Scientist: The target is a BON domain-containing protein from Pseudomonadota: MLAKDVMSVGVMSVKSDATILDTAALMVRLGVSALPVLDGDGLMLGIVTEADLMPFAALEPAPNGSAGGVLRSRRVTEVMTRDVISVEEDTPLKDIVALMTAKNIKRVPVRRGKAIVGMLSRMDLMRAIAIQGGATETRPLVAEDKDLRATVFHALRGRSWSNAMNFDVAVDRGDVHLWGVISSEEEHLAYRKAAEAVPGVKSVVSHMHVSGIIVPARS

The starting minibinder is: MKKKKLTEEQKKELKKYLEKLAKKYPKISKEIGEEDFEILQALQGGDVDDALKIIHKVQQKVLEKSDNPGQANKFFADLQHKLLKLLNQ

Predicted structure:
Amino acid sequence: MLAKDVMSVGVMSVKSDATILDTAALMVRLGVSALPVLDGDGLMLGIVTEADLMPFAALEPAPNGSAGGVLRSRRVTEVMTRDVISVEEDTPLKDIVALMTAKNIKRVPVRRGKAIVGMLSRMDLMRAIAIQGGATETRPLVAEDKDLRATVFHALRGRSWSNAMNFDVAVDRGDVHLWGVISSEEEHLAYRKAAEAVPGVKSVVSHMHVSGIIVPARS
Amino acid sequence: MKKKKLTEEQKKELKKYLEKLAKKYPKISKEIGEEDFEILQALQGGDVDDALKIIHKVQQKVLEKSDNPGQANKFFADLQHKLLKLLNQ
């Protein structure tokens, strides 16, 4: 199993001149907790996360409006993490787990050459473990699963109604797993039926959530 | 963020900007292919959140196979940035 087999493909990003306000607004709109920061050549300078922005969420309204000025004047480059460790898309998953554990990394950008093509988070690792964590023997990813993943991904993303945020597909021996934030139960059914219709799909397990119905984790 | 619709002037400005990006990044425009029509339709609808969803959808499809991922990232980041700048004006 390689990084490209389990990563979130197509990470939306911010430009280096983005303000903290614009970046926070984008995180909320996209439902994401991290965004790569790009230079003028489209290469990554760093990563900005929810945690990096949290201190600014506690700003109190000031009589002179200074809190709003900070959000509009501060650039994402002032708060982002620099020196981000990344991996090639062909990197074996076991090496990525070892790297993330050794360096205490929560997420790692995935590259094709010098450019980001995806992100691999702890959640993506948990998804990979959950798919492969049955009582069966450990096996290499079969070529048919990799081809089936690509086929399902493109078949669903080729549909005009397929607009889920953070959409992702994983396959284990013909068992298809779907992730994403959807707008309705009608959309949910459409995703499941479309995936089931792809030749070679044995079963479909949906982890998709309807927006506004997601139950928060108990804390 | 509040749901905000683009004005007709903003839609025209974004359409012209998308055409500018397509000329600036001809390899990405070719990789997008017919999905540039989906982006145009989403922009014409004027719902910013729907437009971002479609832009992200097209970005995922392009980056899955693109031989030009750096240019693709620039294309989509520039388009997103322009959209959000207009929203905050």

The structures and binding effects we discuss are computed predictions, not measurements.

In which direction does K61Y/D78H/Q80M/L87F push binding?

Colleague: Nowhere much, by prediction, so the starting design remains the incumbent. The binder's Tyr61 gives up lysine's hydrogen bond to the backbone of target Arg157, and His78 trades a salt bridge with target Lys15 for a hydrogen bond. Binder Met80 keeps touching target Met12 but loses the bond to Ser13, while binder Phe87 settles against target Arg29. The pose shifts, and gains may offset losses.

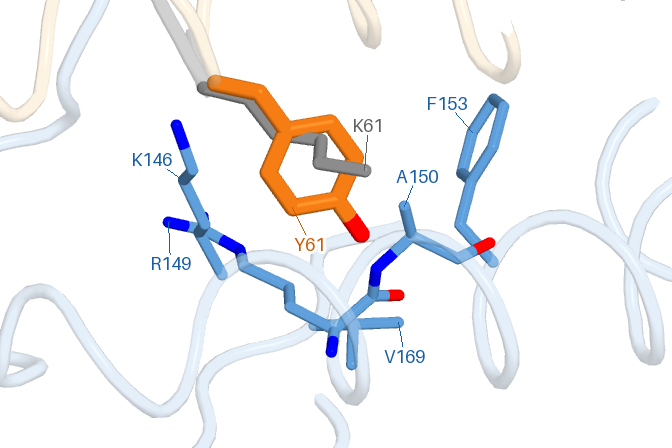
K61Y near target Arg149, Ala150 and Phe153, with the old side chain gray, the new one orange and target residues blue. Each close-up shows one of several predicted models, with close polar atoms joined by dashes; a bond that most other predictions lack is treated as absent in the text.

Scientist: Say whether Q80E alone raises binding.

Colleague: It doesn't; it lowers predicted binding, so the incumbent stays. Binder Gln80, in helix 5, rests on target Met12 and hydrogen-bonds to the Ser13 backbone. Glutamate keeps only the Met12 contact. Its charge is probably unwelcome beside that nonpolar side chain.

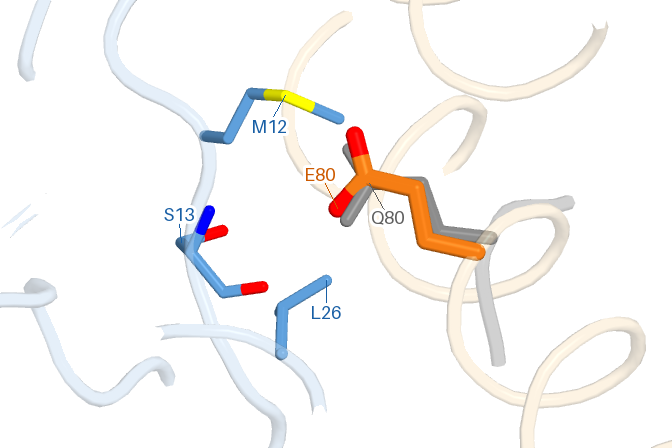
Q80E beside target Met12, Ser13 and Leu26.

Scientist: Tell me whether H81Q affects how the binder binds the target.

Colleague: It seems to: predicted binding improves, and this variant becomes the incumbent. Histidine at this helix 5 position simply lies against target Lys15. Glutamine keeps that contact and hydrogen-bonds to both Lys15 and Asp17. A flexible amide that can donate and accept hydrogen bonds plausibly suits a loop carrying both charges.

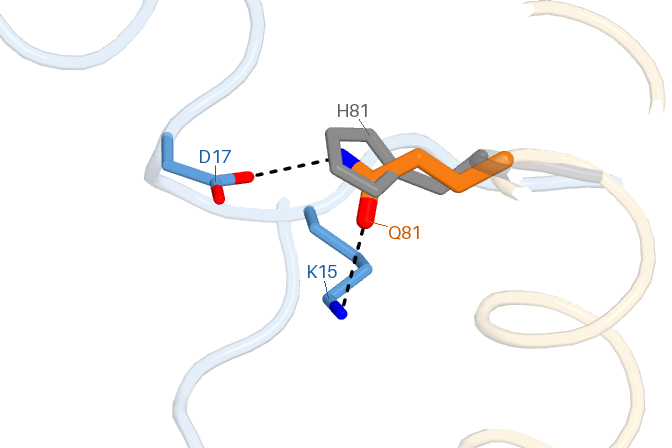
H81Q with target Lys15 and Asp17.

Scientist: Is it true that the G70A variant binds more poorly than the incumbent?

Colleague: No, it is predicted to bind more strongly, and it takes over. Binder Gly70 only grazes target Asp41, Gly42 and Ala115, and alanine adds just a light touch on Leu43. The contacts explain little. Alanine favors helices more than glycine does, so it may steady helix 5.

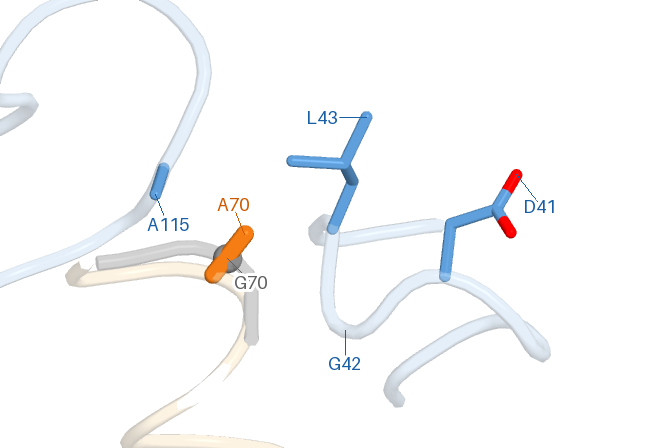
G70A near target Asp41, Gly42, Leu43 and Ala115.

Scientist: Which way does L63F move binding?

Colleague: Predicted binding stays put, and so does the incumbent. Like leucine, the binder's Phe63 in helix 4 sits against target Gly10 and Val117 and hydrogen-bonds to Arg112 through its own backbone. Binder Asn73 picks up contacts with target Leu38 and Gly42, to no evident benefit. Either hydrophobic side chain seems adequate.

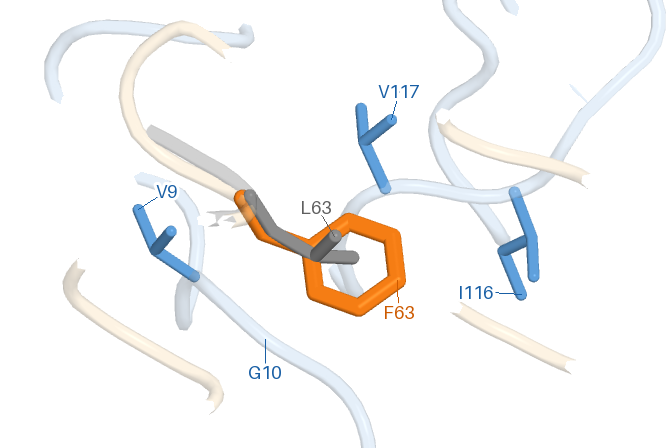
L63F among target Val9, Gly10, Ile116 and Val117.

Scientist: Does K2S/K74A/D78S/L84I raise binding?

Colleague: It does in the predictions, and all four mutations are carried forward. Binder Ile84 keeps leucine's contact with target Leu26 and adds Asp22, while Ser2 just brushes target Arg29. Binder Ala74 surrenders lysine's hydrogen bond to the target's Gly40 backbone, and Ser78 loses the salt bridge to target Lys15. Meanwhile, binder Gln81 now bonds to the Lys15 backbone and touches Ala18. Helix 5 may seat better with the shorter side chains, but no single mutation can take the credit.

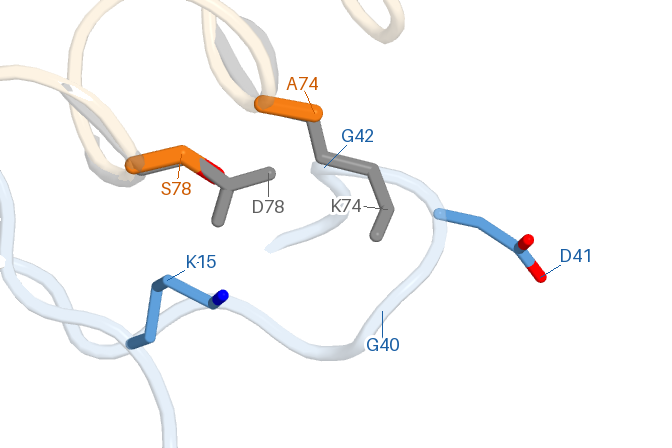
K74A and D78S near target Lys15, Gly40, Asp41 and Gly42.

Scientist: Does D49E/Q71G/N73Q/K85M affect binding?

Colleague: It appears to: modelled binding weakens, and the incumbent holds. Binder Glu49 preserves the salt bridge with target Arg29, and positions 71 and 85 remain marginal contacts. Binder Asn73 hydrogen-bonds to the backbone of target Ile116, whereas the longer glutamine turns to Val11 and Ser13. Binder Glu64 also loses its backbone bond to target Arg112. Those changes, or a glycine loosening helix 5, could be responsible.

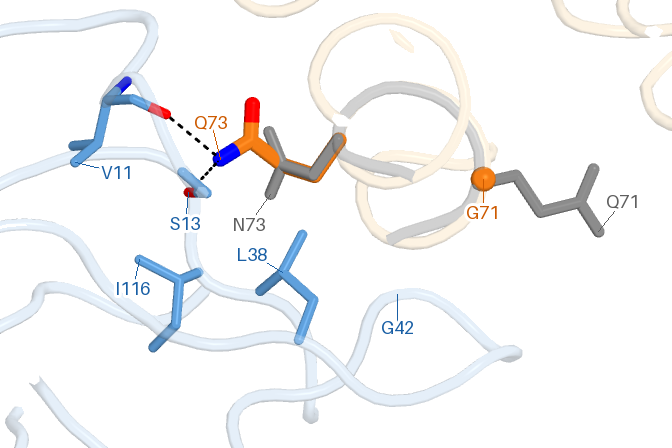
N73Q and Q71G, with target Val11, Ser13, Gly42 and Ile116.

Scientist: Would you expect L52M/H56M/Q59R/P69I to bind more poorly than the incumbent?

Colleague: Yes, that is the prediction, so we keep the incumbent. Binder Met52 loses leucine's contact with target Leu26, and Met56 no longer rests on target Met12, though Arg59 now does. Binder Ile69 touches the same target residues as proline: Arg112, Ala115 and Val117. The pose shifts, breaking hydrogen bonds from binder Gln60 to target Val9 and from binder Leu63 to target Arg112. Helix 4 seems to fit less well overall.

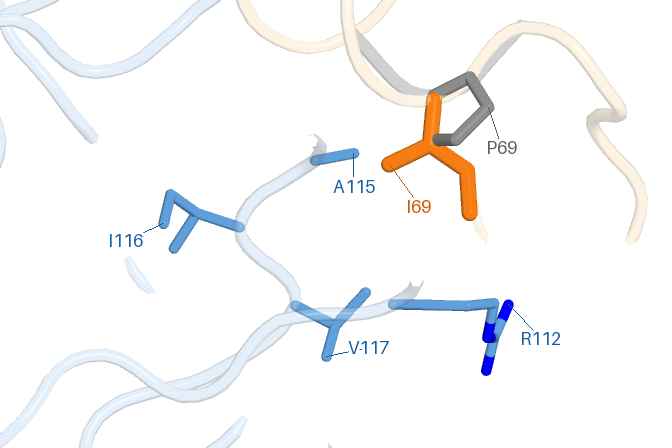
P69I beside target Arg112, Ala115, Ile116 and Val117.

Scientist: In which direction does H56K/Q59F/Q80A push binding?

Colleague: Upward, by prediction, making this the incumbent. Binder Phe59 trades glutamine's hydrogen bond to the target's Val11 backbone for packing across Gly10, Val11 and Met12. Binder Lys56 keeps histidine's contact with Met12, while Ala80 largely withdraws from it, and the pose shifts. An aromatic ring plausibly suits this nonpolar loop, and the small alanine may make room, though their effects can't be separated.

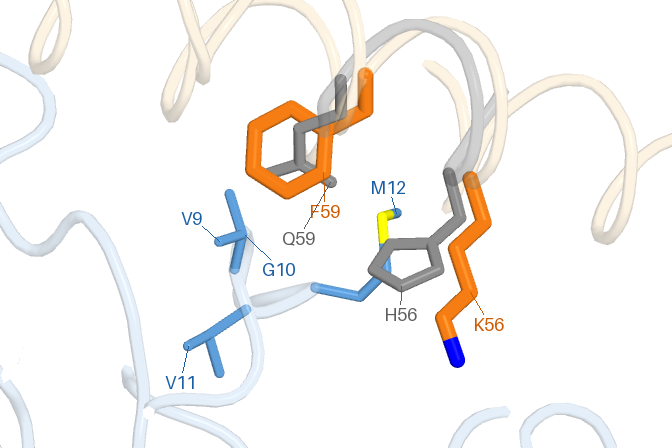
H56K and Q59F along target Val9, Gly10, Val11 and Met12.

Scientist: Say whether L52I/K56R/A70Y/A80I raises binding.

Colleague: It doesn't; computed binding falls, and the incumbent stays. Contacts do grow: binder Arg56 hydrogen-bonds to the target's Leu30 backbone, Tyr70 bonds to the target's Lys114 backbone, and Ile80 presses on target Met12 and Leu26. However, binder Ile52 loses Leu26, and binder Ser66 loses its backbone bond to target Arg112. The added bulk may disturb the fit more than it helps.

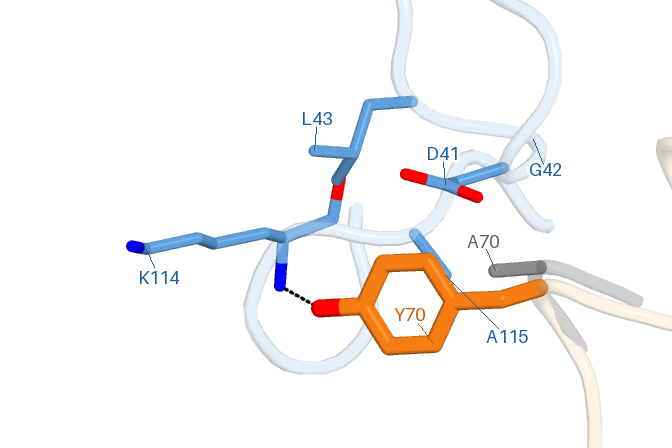
A70Y with target Gly42, Leu43, Lys114 and Ala115.

Scientist: Tell me whether K3P affects binding.

Colleague: It doesn't appear to in the predictions, so the incumbent keeps its lysine. Position 3 lies in a loop at the binder's N-terminus, and neither residue makes lasting contact with the target, which probably explains the indifference.

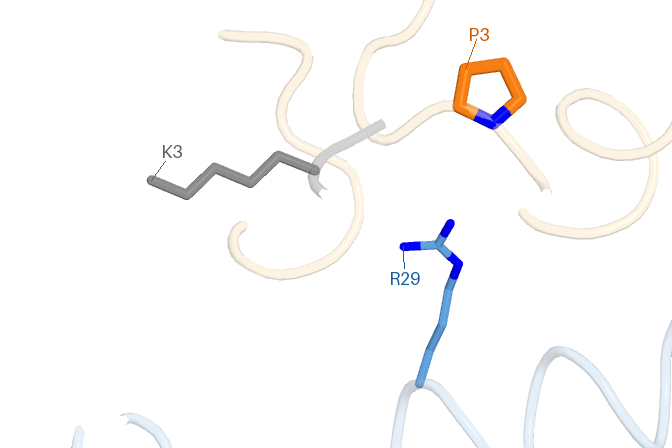
K3P, shown with target Arg29.

Scientist: Is F59Y/F76I/Q81M/K85R a poorer binder than the incumbent?

Colleague: Yes, it is predicted to be, and it is set aside. Binder Tyr59 keeps the ring's packing and adds a hydrogen bond to the target's Val11 backbone, Ile76 leans on target Met12, and Arg85 forms a salt bridge with target Asp22. But binder Met81 cannot make glutamine's hydrogen bonds to target Lys15 and Asp17, and binder Ile84 and Asn88 lose their hold on Asp22. The new salt bridge may come at the expense of a more useful network.

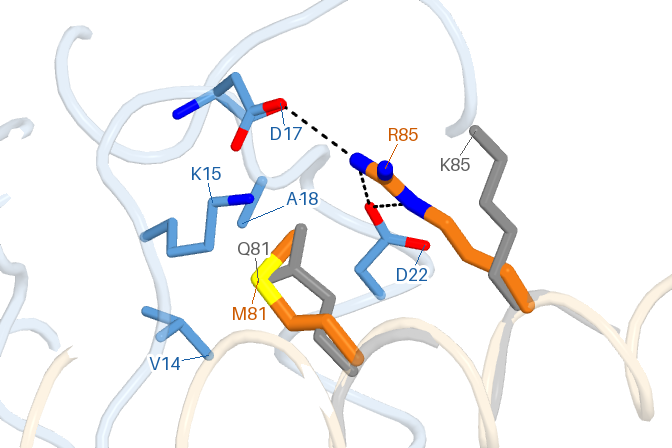
Q81M and K85R with target Lys15, Asp17, Ala18 and Asp22.

Scientist: Where does I84K take binding?

Colleague: Sharply downward, by prediction, so the incumbent stands. Binder Ile84 nestles against Asp22 and Leu26 on a target helix. With lysine, the complex has no reliable modelled arrangement, so I can't describe new contacts. The likely problem is a charge forced against Leu26, even with an acidic residue nearby.

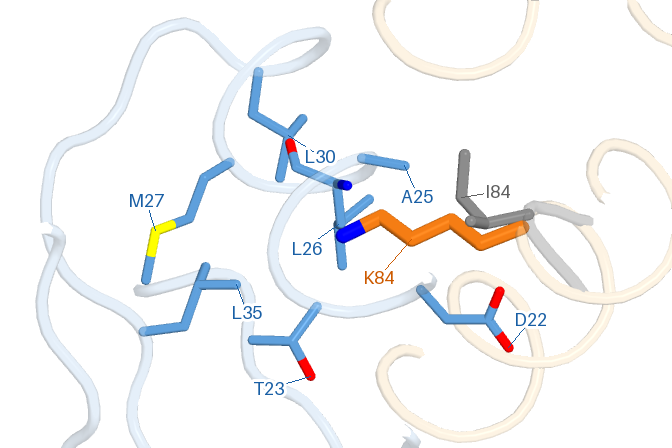
I84K laid onto the incumbent's pose, near target Asp22, Ala25, Leu26 and Leu30.

Scientist: Does L52P/F59I/P69A/K85L raise binding?

Colleague: No, it lowers predicted binding, and the incumbent is unchanged. Binder Pro52 still touches target Leu26 and Arg29 and adds Leu30, but proline lacks the backbone NH that helix 4 needs and may distort it. Binder Ile59 loses the ring's contact with target Val11, Ala69 only skims target Ala115, and Leu85 remains peripheral. Binder Lys56 also slips off target Met12. Several of these could contribute.

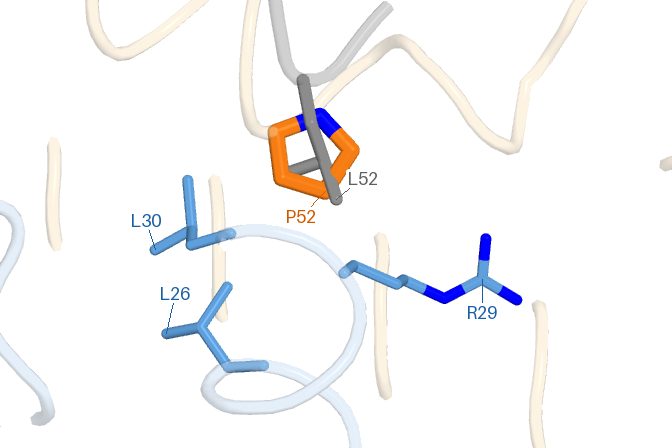
L52P against target Leu26, Arg29 and Leu30.

Scientist: Does A77L affect how the binder binds?

Colleague: It seems to: predicted binding weakens greatly, so alanine stays. Binder Ala77, in helix 5, sits against target Ser13. Leucine keeps that contact and reaches Leu38, and binder Asn73 gains contacts too, so the contacts alone don't explain the drop. My inference is that the helix lies too close to the target here to take a larger side chain comfortably.

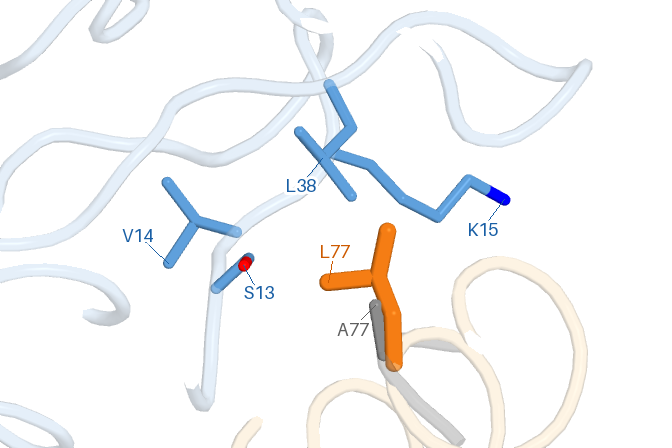
A77L among target Ser13, Val14, Lys15 and Leu38.

Scientist: Which design is best overall?

Colleague: The incumbent, carrying K2S/H56K/Q59F/G70A/K74A/D78S/Q80A/H81Q/L84I. It is predicted to bind far better than the start, with a confidently modelled interface. Its sequence is: MSKKKLTEEQKKELKKYLEKLAKKYPKISKEIGEEDFEILQALQGGDVDDALKIIKKVFQKVLEKSDNPAQANAFFASLAQKLIKLLNQ

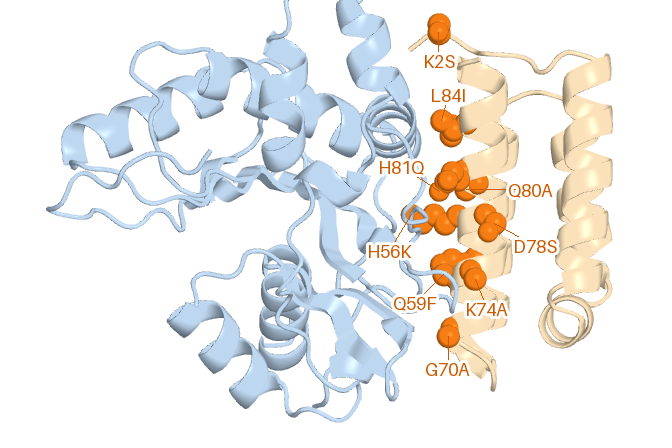
The final complex, with the target pale blue, the binder pale orange and side chains that differ from the start as orange spheres.

Scientist: What does this target want from a binder?

Colleague: The predictions favor close packing by helices 4 and 5, edged with hydrogen bonds. On helix 5, the clearest preferences are a hydrophobic residue at 84 against target Leu26, a small one at 77 against target Ser13, glutamine at 81 for target Lys15 and Asp17, and alanine over glycine at 70.

On helix 4, the best design lays Phe59 across target Gly10 to Met12, Leu52 on target Leu26 and Arg29, and Leu63 on target Val117, with Asp49 pairing with Arg29. Binder Gln60, Ser66, Asn73 and Asn88 hydrogen-bond to target Val9, Arg112, Ile116 and Asp22, respectively. Most of these are never varied alone, so their individual importance is less certain.

The predictions argue against lysine at 84, glutamate at 80 and bulk at 77, and more tentatively against proline or glycine within the binding helices. Extra contacts are not enough, since several variants gain them and are still predicted to bind more weakly.